# Antibody changes against a Cro/Cl family transcriptional regulator

The target is a Cro/Cl family transcriptional regulator from Bacillota.

Target sequence: MYQRIRDLREDNDFTQKFVAEKLSFSSTNYAKIERGEVVLTAEILIKLSALYNVSTDYILGLSDCSQRIKQKIK

Starting antibody Fv, with each chain numbered sequentially: VH: EVQLQQSGTVLARPGASVKMSCEASGYNIADRALHWLKKRPGQGLEWIGTIIPRIGFTSYNQRFKGKAKLTAVTSTSTAYMELSSLTNEDSAVYYCTRSIRTGEYTGGFAYWGQGTTLTVSS VL: DIQMTQTTSSLSASLGDRVTISCRASQDIDKDLTWYQQKPDGTVKLLIYYTSNLQSGVPSRFSGSGSGTDYSLTISNLEQEDVANYFCQQIDDYPFTFGGGTKLEIK

All structures and binding outcomes here are computed predictions, not measurements.

## Round 1

What does heavy R32S do to the starting design?

Result: It is predicted to destabilize the complex severely. Heavy Arg32, in CDR-H1, lies against target Asp11, forms a salt bridge with it and hydrogen bonds to its backbone. With serine, no reliable bound structure emerges, probably because this short, neutral side chain supplies neither the reach nor the charge. The starting design remains the parent sequence.

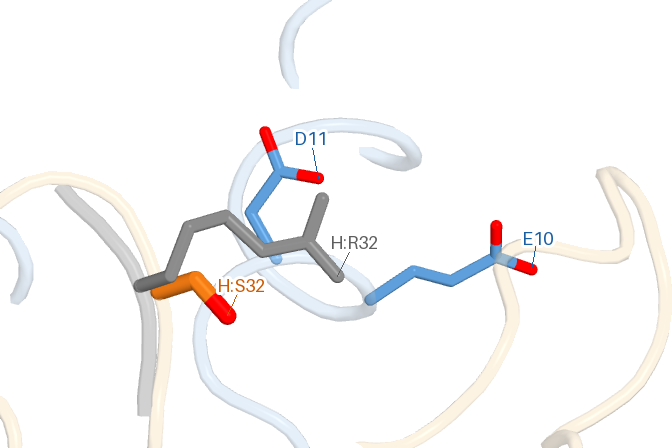
Heavy R32S beside target Glu10 and Asp11, with the old side chain gray, the new one orange and target residues blue. Throughout, dashed lines are the polar contacts of just the one model drawn; only those that persist from model to model count as bonds in the text.

## Round 2

How does light D93N, in CDR-L3, fare?

Result: Predicted affinity increases, and the change enters the parent sequence. Neither aspartate nor asparagine touches the target consistently here, although the backbone of heavy Glu104 gains a hydrogen bond to target Arg9. Shedding a negative charge may help against an acidic site, but the contacts offer no direct explanation.

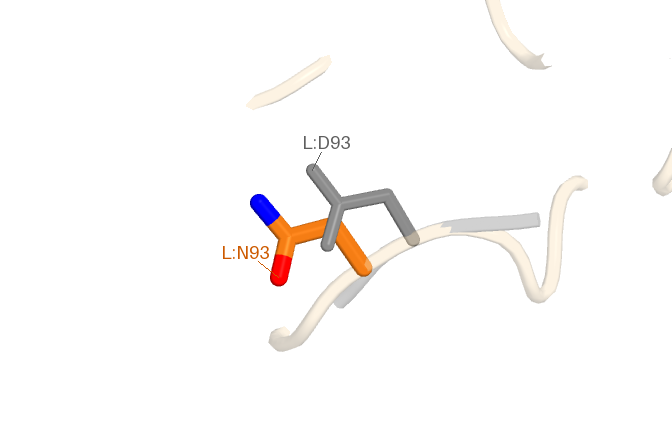
Light D93N, with no target residue near enough to draw.

## Round 3

What happens when heavy R54Y and I55V are combined in CDR-H2?

Result: The pair brings a large predicted loss and is dropped. In the parent, heavy Arg54 hydrogen bonds to target Ser66 and, through its backbone, to Asn53, while heavy Ile55 rests on target Phe14 and Tyr52. The variant cannot be placed on the target with confidence. Tyrosine may fit poorly where the flexible arginine lay, or the smaller valine may cover the aromatic rings less well.

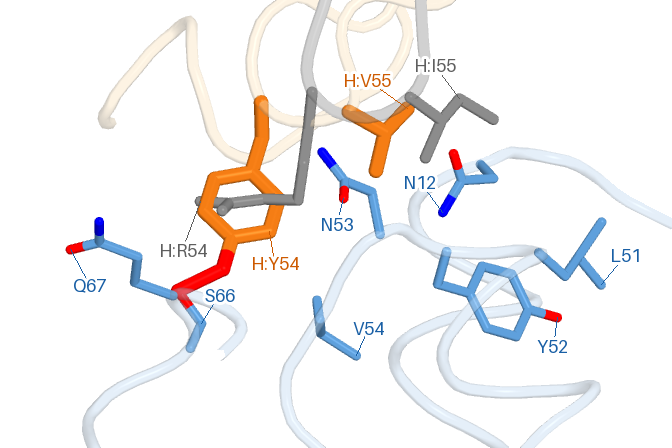
Heavy R54Y and I55V among target residues including Tyr52, Asn53, Val54 and Ser66.

## Round 4

What follows from heavy T102N and Y105E in CDR-H3?

Result: Together they are predicted to stabilize the complex, and both are carried forward. Heavy Asn102 keeps the backbone hydrogen bond to target Glu10 but loses the one made by threonine's side chain. Heavy Tyr105 only grazes Glu10, whereas Glu105 packs against target Thr15 and Gln16, hydrogen bonds to the Gln16 backbone and uses its own backbone to bond with Arg9.

A carboxylate is a good partner for a backbone NH, so the new contacts at 105 are a plausible source of the gain, though neither change is tested alone.

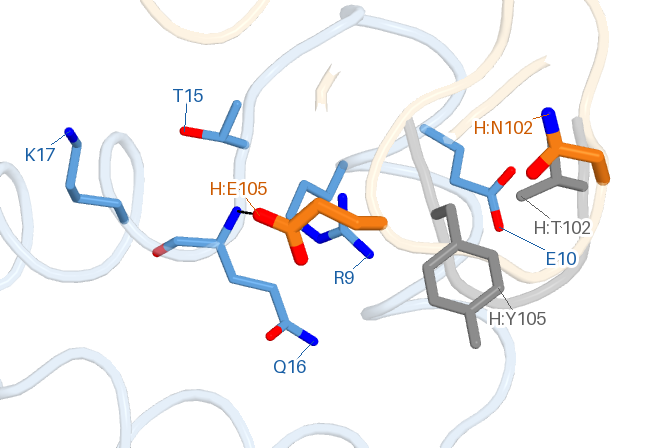
Heavy T102N and Y105E with target Arg9, Glu10, Thr15, Gln16 and Lys17.

## Round 5

What is the effect of heavy I55S?

Result: Predicted affinity decreases sharply, so isoleucine stays. Heavy Ile55 spans target Phe14 and Tyr52, but serine reaches only Tyr52. Elsewhere, heavy Thr106 loses its packing against target Thr15. The two aromatic rings appear to need a sizeable nonpolar partner, which a small hydroxyl side chain cannot provide.

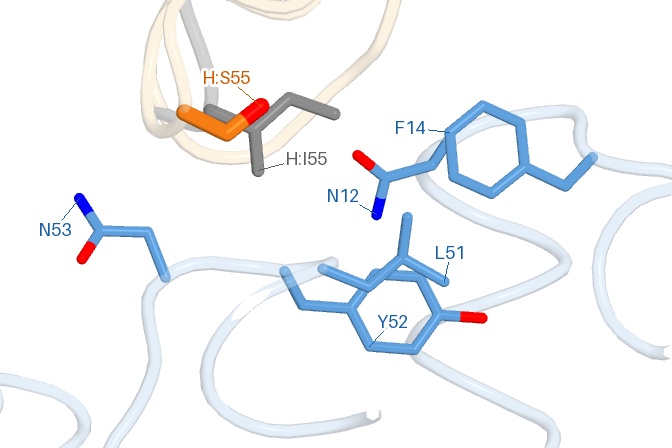
Heavy I55S near target Asn12, Phe14, Leu51, Tyr52 and Asn53.

## Round 6

How do heavy I100L and E104Y affect the complex?

Result: They are predicted to destabilize it greatly, and neither is kept. Heavy position 100 has no lasting target contact with either side chain, and position 104 merely brushes target Arg9 and Glu10 before and after. Light Tyr94 even gains a hydrogen bond to the backbone of target Asp13. These contacts do not explain the loss; an effect on the shape of CDR-H3 is one possibility.

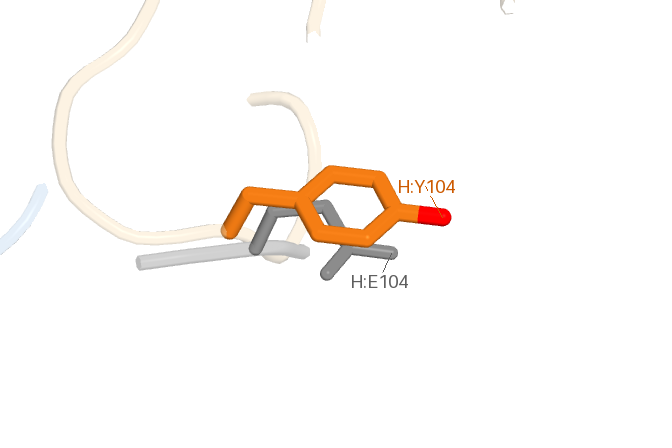
Heavy E104Y, with no target residue close enough to show.

## Round 7

What comes of heavy R32K with heavy R101K?

Result: A large predicted loss follows, with no dependable bound structure, and the parent sequence stands. Heavy Arg32 forms a salt bridge with target Asp11. Heavy Arg101, in CDR-H3, bridges to both Asp7 and Asp11 and lies against Asp7 and Glu10. Lysine keeps the positive charge but lacks the flat guanidinium group that can bond in several directions. Charge alone therefore seems insufficient at one or both positions.

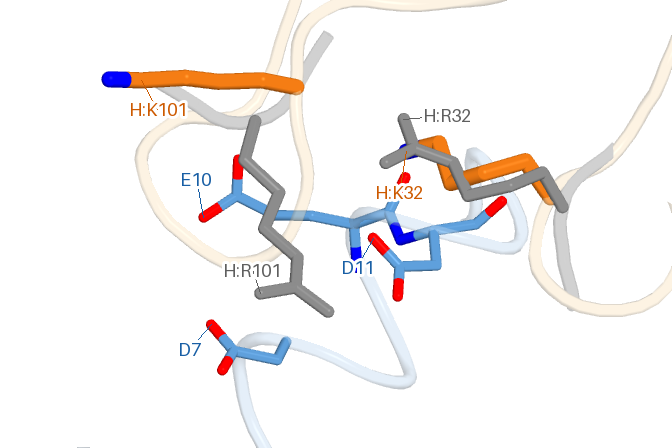
Heavy R32K and R101K laid onto the parent's pose, with target Asp7, Glu10 and Asp11.

## Round 8

How does the design respond to heavy D31T and light D32S?

Result: There is a predicted gain, and both changes join the parent sequence. Heavy Asp31, in CDR-H1, skims target Asp11, and threonine skims both Asp11 and Asn12. Light Asp32, in CDR-L1, has a faint contact with target Thr15 that serine does not maintain. Heavy Arg54 also gains packing against target Val54.

Both changes remove negative charge from the rim of the interface, which may ease repulsion from the target's acidic residues. Their separate shares are unknown.

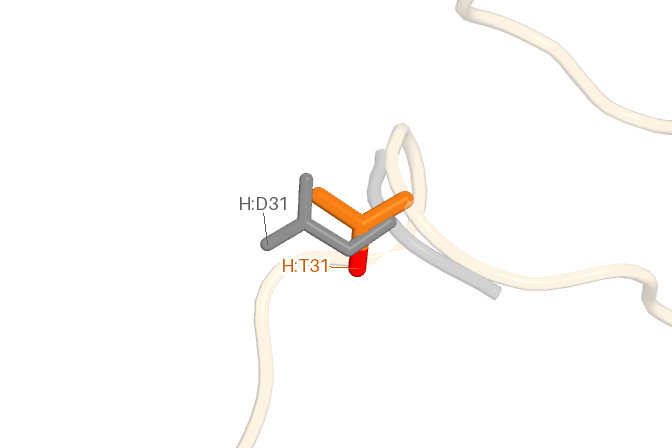
Heavy D31T, with no target residue within drawing range.

## Round 9

What does pairing heavy R32K with heavy R101M do?

Result: Predicted affinity falls steeply, and the pair is discarded. The parent's two arginines share target Asp11, with heavy Arg101 also pairing with Asp7. Methionine is long but uncharged, so it cannot form those salt bridges, and lysine at 32 offers fewer hydrogen bond donors. The variant has no trustworthy placement on the target, and either change could be responsible.

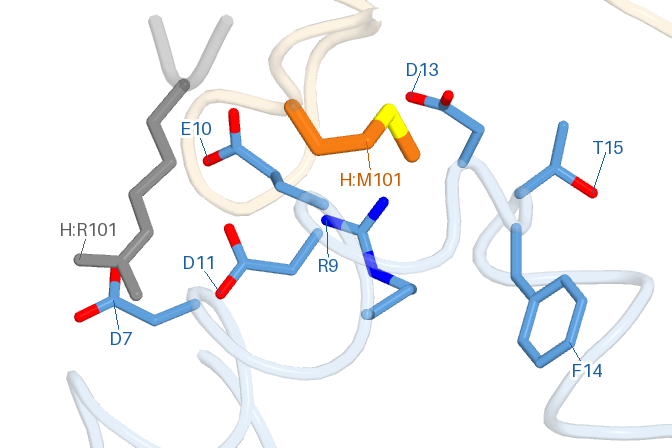
Heavy R101M overlaid on the parent's pose, near target residues including Asp7, Glu10 and Asp11.

## Round 10

What happens with heavy R32G?

Result: The change is predicted to destabilize the complex severely and is not adopted. Glycine removes the side chain that packs and pairs with target Asp11, and no reliable bound structure remains. Together with the serine in round 1, this suggests that the interface depends on the contact even when heavy Arg101 is available to the same aspartate.

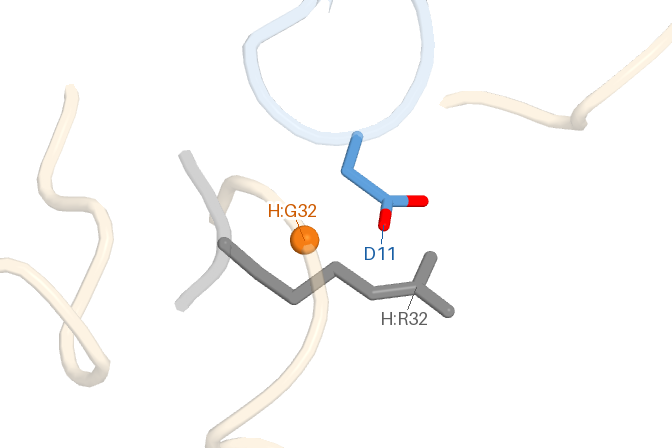
Heavy R32G next to target Asp11.

## Round 11

How does heavy R101Y fare on its own?

Result: It gives a large predicted loss, so arginine is retained. Tyrosine offers bulk and a hydroxyl, but no positive charge to replace heavy Arg101's salt bridges with target Asp7 and Asp11. The variant's binding position is left uncertain. Because heavy Arg32 is intact, this round shows that Arg101 matters to the prediction in its own right.

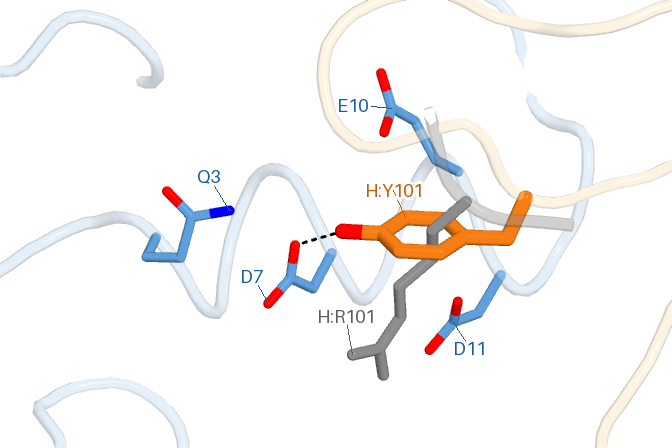
Heavy R101Y with target Gln3, Asp7, Glu10 and Asp11.

## Round 12

What does heavy I52H do in CDR-H2?

Result: Predicted affinity is essentially unchanged, and the parent sequence keeps isoleucine. Both side chains sit against target Asn12 and Phe14, and histidine adds a hydrogen bond to Asn12. However, heavy Ala33 loses its packing on target Asp13, and heavy Phe57 loses contact with Phe14 and Phe18. The new bond may simply be offset by a poorer fit among its neighbors.

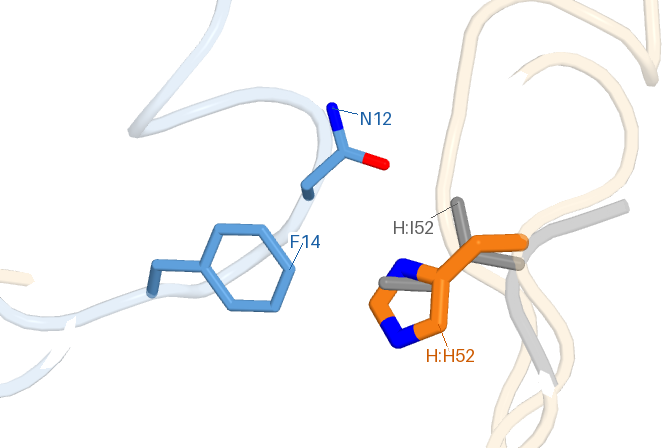
Heavy I52H beside target Asn12 and Phe14.

## Round 13

What is the outcome of heavy R54S with heavy F57L?

Result: The two are predicted to destabilize the complex greatly and are set aside. Heavy Ser54 preserves the backbone hydrogen bond to target Asn53 but loses arginine's packing against Asn53 and Val54. Heavy Leu57 still meets target Phe14 but, unlike phenylalanine, misses Phe18. Both changes shrink the surface that CDR-H2 covers, a likely reason for the loss.

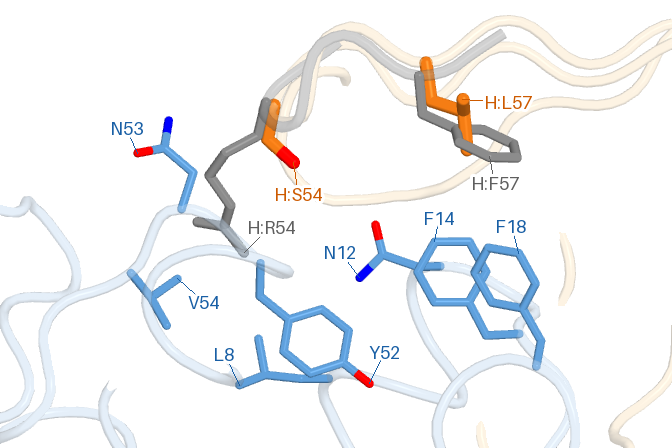
Heavy R54S and F57L among target residues including Phe14, Phe18, Asn53 and Val54.

## Round 14

How do heavy T31D and S99A play out together?

Result: Predicted affinity decreases markedly, and neither change is retained. Heavy Ser99, in CDR-H3, hydrogen bonds to target Asp13, whereas alanine lacks the hydroxyl and makes only a glancing contact. Heavy Asp31 restores a negative charge near target Asp11 and gives up the slight touch on Asn12. The packing of heavy Arg54 on target Val54, gained in round 8, also disappears. The missing hydrogen bond and the returning charge could both contribute.

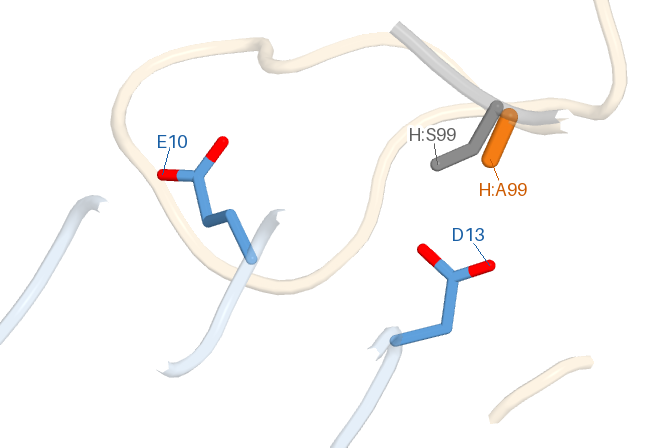
Heavy S99A near target Glu10 and Asp13.

## Round 15

What about heavy F57G combined with heavy S99I?

Result: This is a large predicted loss, with no credible bound arrangement, so the parent sequence is unchanged. Glycine removes the heavy Phe57 ring that lies against target Phe14 and Phe18. Isoleucine replaces the hydrogen bond from heavy Ser99 to target Asp13 with nonpolar bulk, which may crowd the carboxylate. Either could account for the outcome.

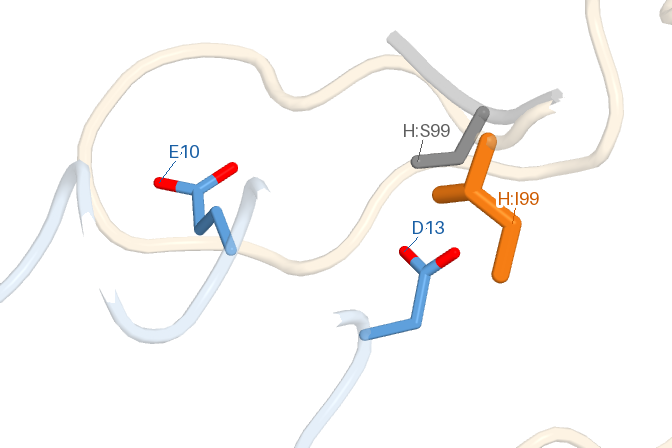
Heavy S99I superimposed on the parent's pose, with target Glu10 and Asp13.

## Round 16

What effect do heavy H35T and R101K have?

Result: They are predicted to destabilize the complex severely and are not carried forward. Heavy His35, in CDR-H1, packs against target Asp13 and hydrogen bonds to it, and threonine is probably too short to do the same. Lysine at heavy 101 may struggle to hold target Asp7 and Asp11 together as arginine does. No reliable structure is available to tell these effects apart.

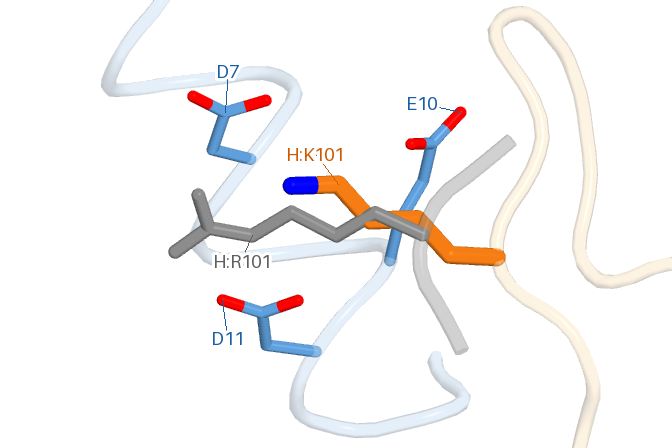
Heavy R101K with target Asp7, Glu10 and Asp11.

## Round 17

How does the complex respond to heavy R101T and F109T?

Result: Predicted affinity drops sharply, the binding position becomes uncertain, and both changes are rejected. Threonine at heavy 101 has neither the length nor the charge for salt bridges to target Asp7 and Asp11. Heavy Phe109 only grazes target Asp13, though its ring may support the base of CDR-H3. Given round 11, losing the arginine could be explanation enough.

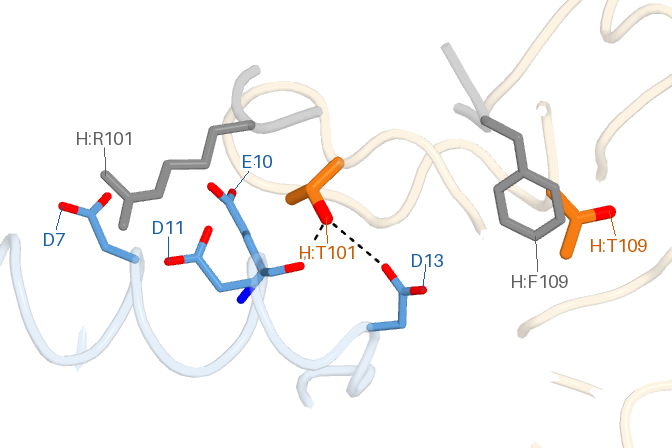
Heavy R101T and F109T near target Asp7, Glu10, Asp11 and Asp13.

## The best design and what the target favors

The best design is the parent sequence from round 8, carrying heavy D31T, T102N and Y105E with light D32S and D93N. It shows a large predicted gain over the start, and its interface is modelled with confidence.

Final sequence: VH: EVQLQQSGTVLARPGASVKMSCEASGYNIATRALHWLKKRPGQGLEWIGTIIPRIGFTSYNQRFKGKAKLTAVTSTSTAYMELSSLTNEDSAVYYCTRSIRNGEETGGFAYWGQGTTLTVSS VL: DIQMTQTTSSLSASLGDRVTISCRASQDIDKSLTWYQQKPDGTVKLLIYYTSNLQSGVPSRFSGSGSGTDYSLTISNLEQEDVANYFCQQIDNYPFTFGGGTKLEIK

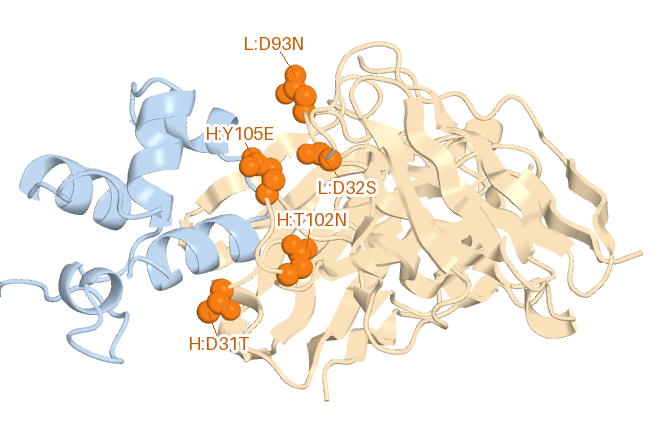
The whole final complex, with the target pale blue, the binder pale orange and side chains that differ from the start as orange spheres.

The predictions favor arginine at heavy 32 and 101, facing the acidic helix that bears target Asp7 and Asp11. Every variant that replaces either fares far worse, although lysine is tried only alongside other changes. Target Asp13 appears to want the hydrogen bonding side chains of heavy His35 and Ser99, again on evidence from paired changes.

Target Phe14, Phe18 and Tyr52 favor substantial hydrophobic partners, supplied by heavy Ile55 and Phe57 with light Tyr94. Heavy 52 accepts isoleucine or histidine, and the long heavy Arg54 covers target Asn53 and Val54. Backbone hydrogen bonds from heavy Asn102, Gly103 and Glu105 hold target Arg6, Arg9 and Glu10.

At the rim, the favored designs have neutral polar residues in place of aspartate at heavy 31 and light 32 and 93. Acidic residues still fit where they have a partner, as heavy Glu105 does against target Gln16 and light Asp92 does with Lys17. The predictions argue against giving up the two arginines, shrinking the CDR-H2 side chains, removing hydrogen bonds to target Asp13, or assuming that CDR-H3 positions with little target contact are free to change.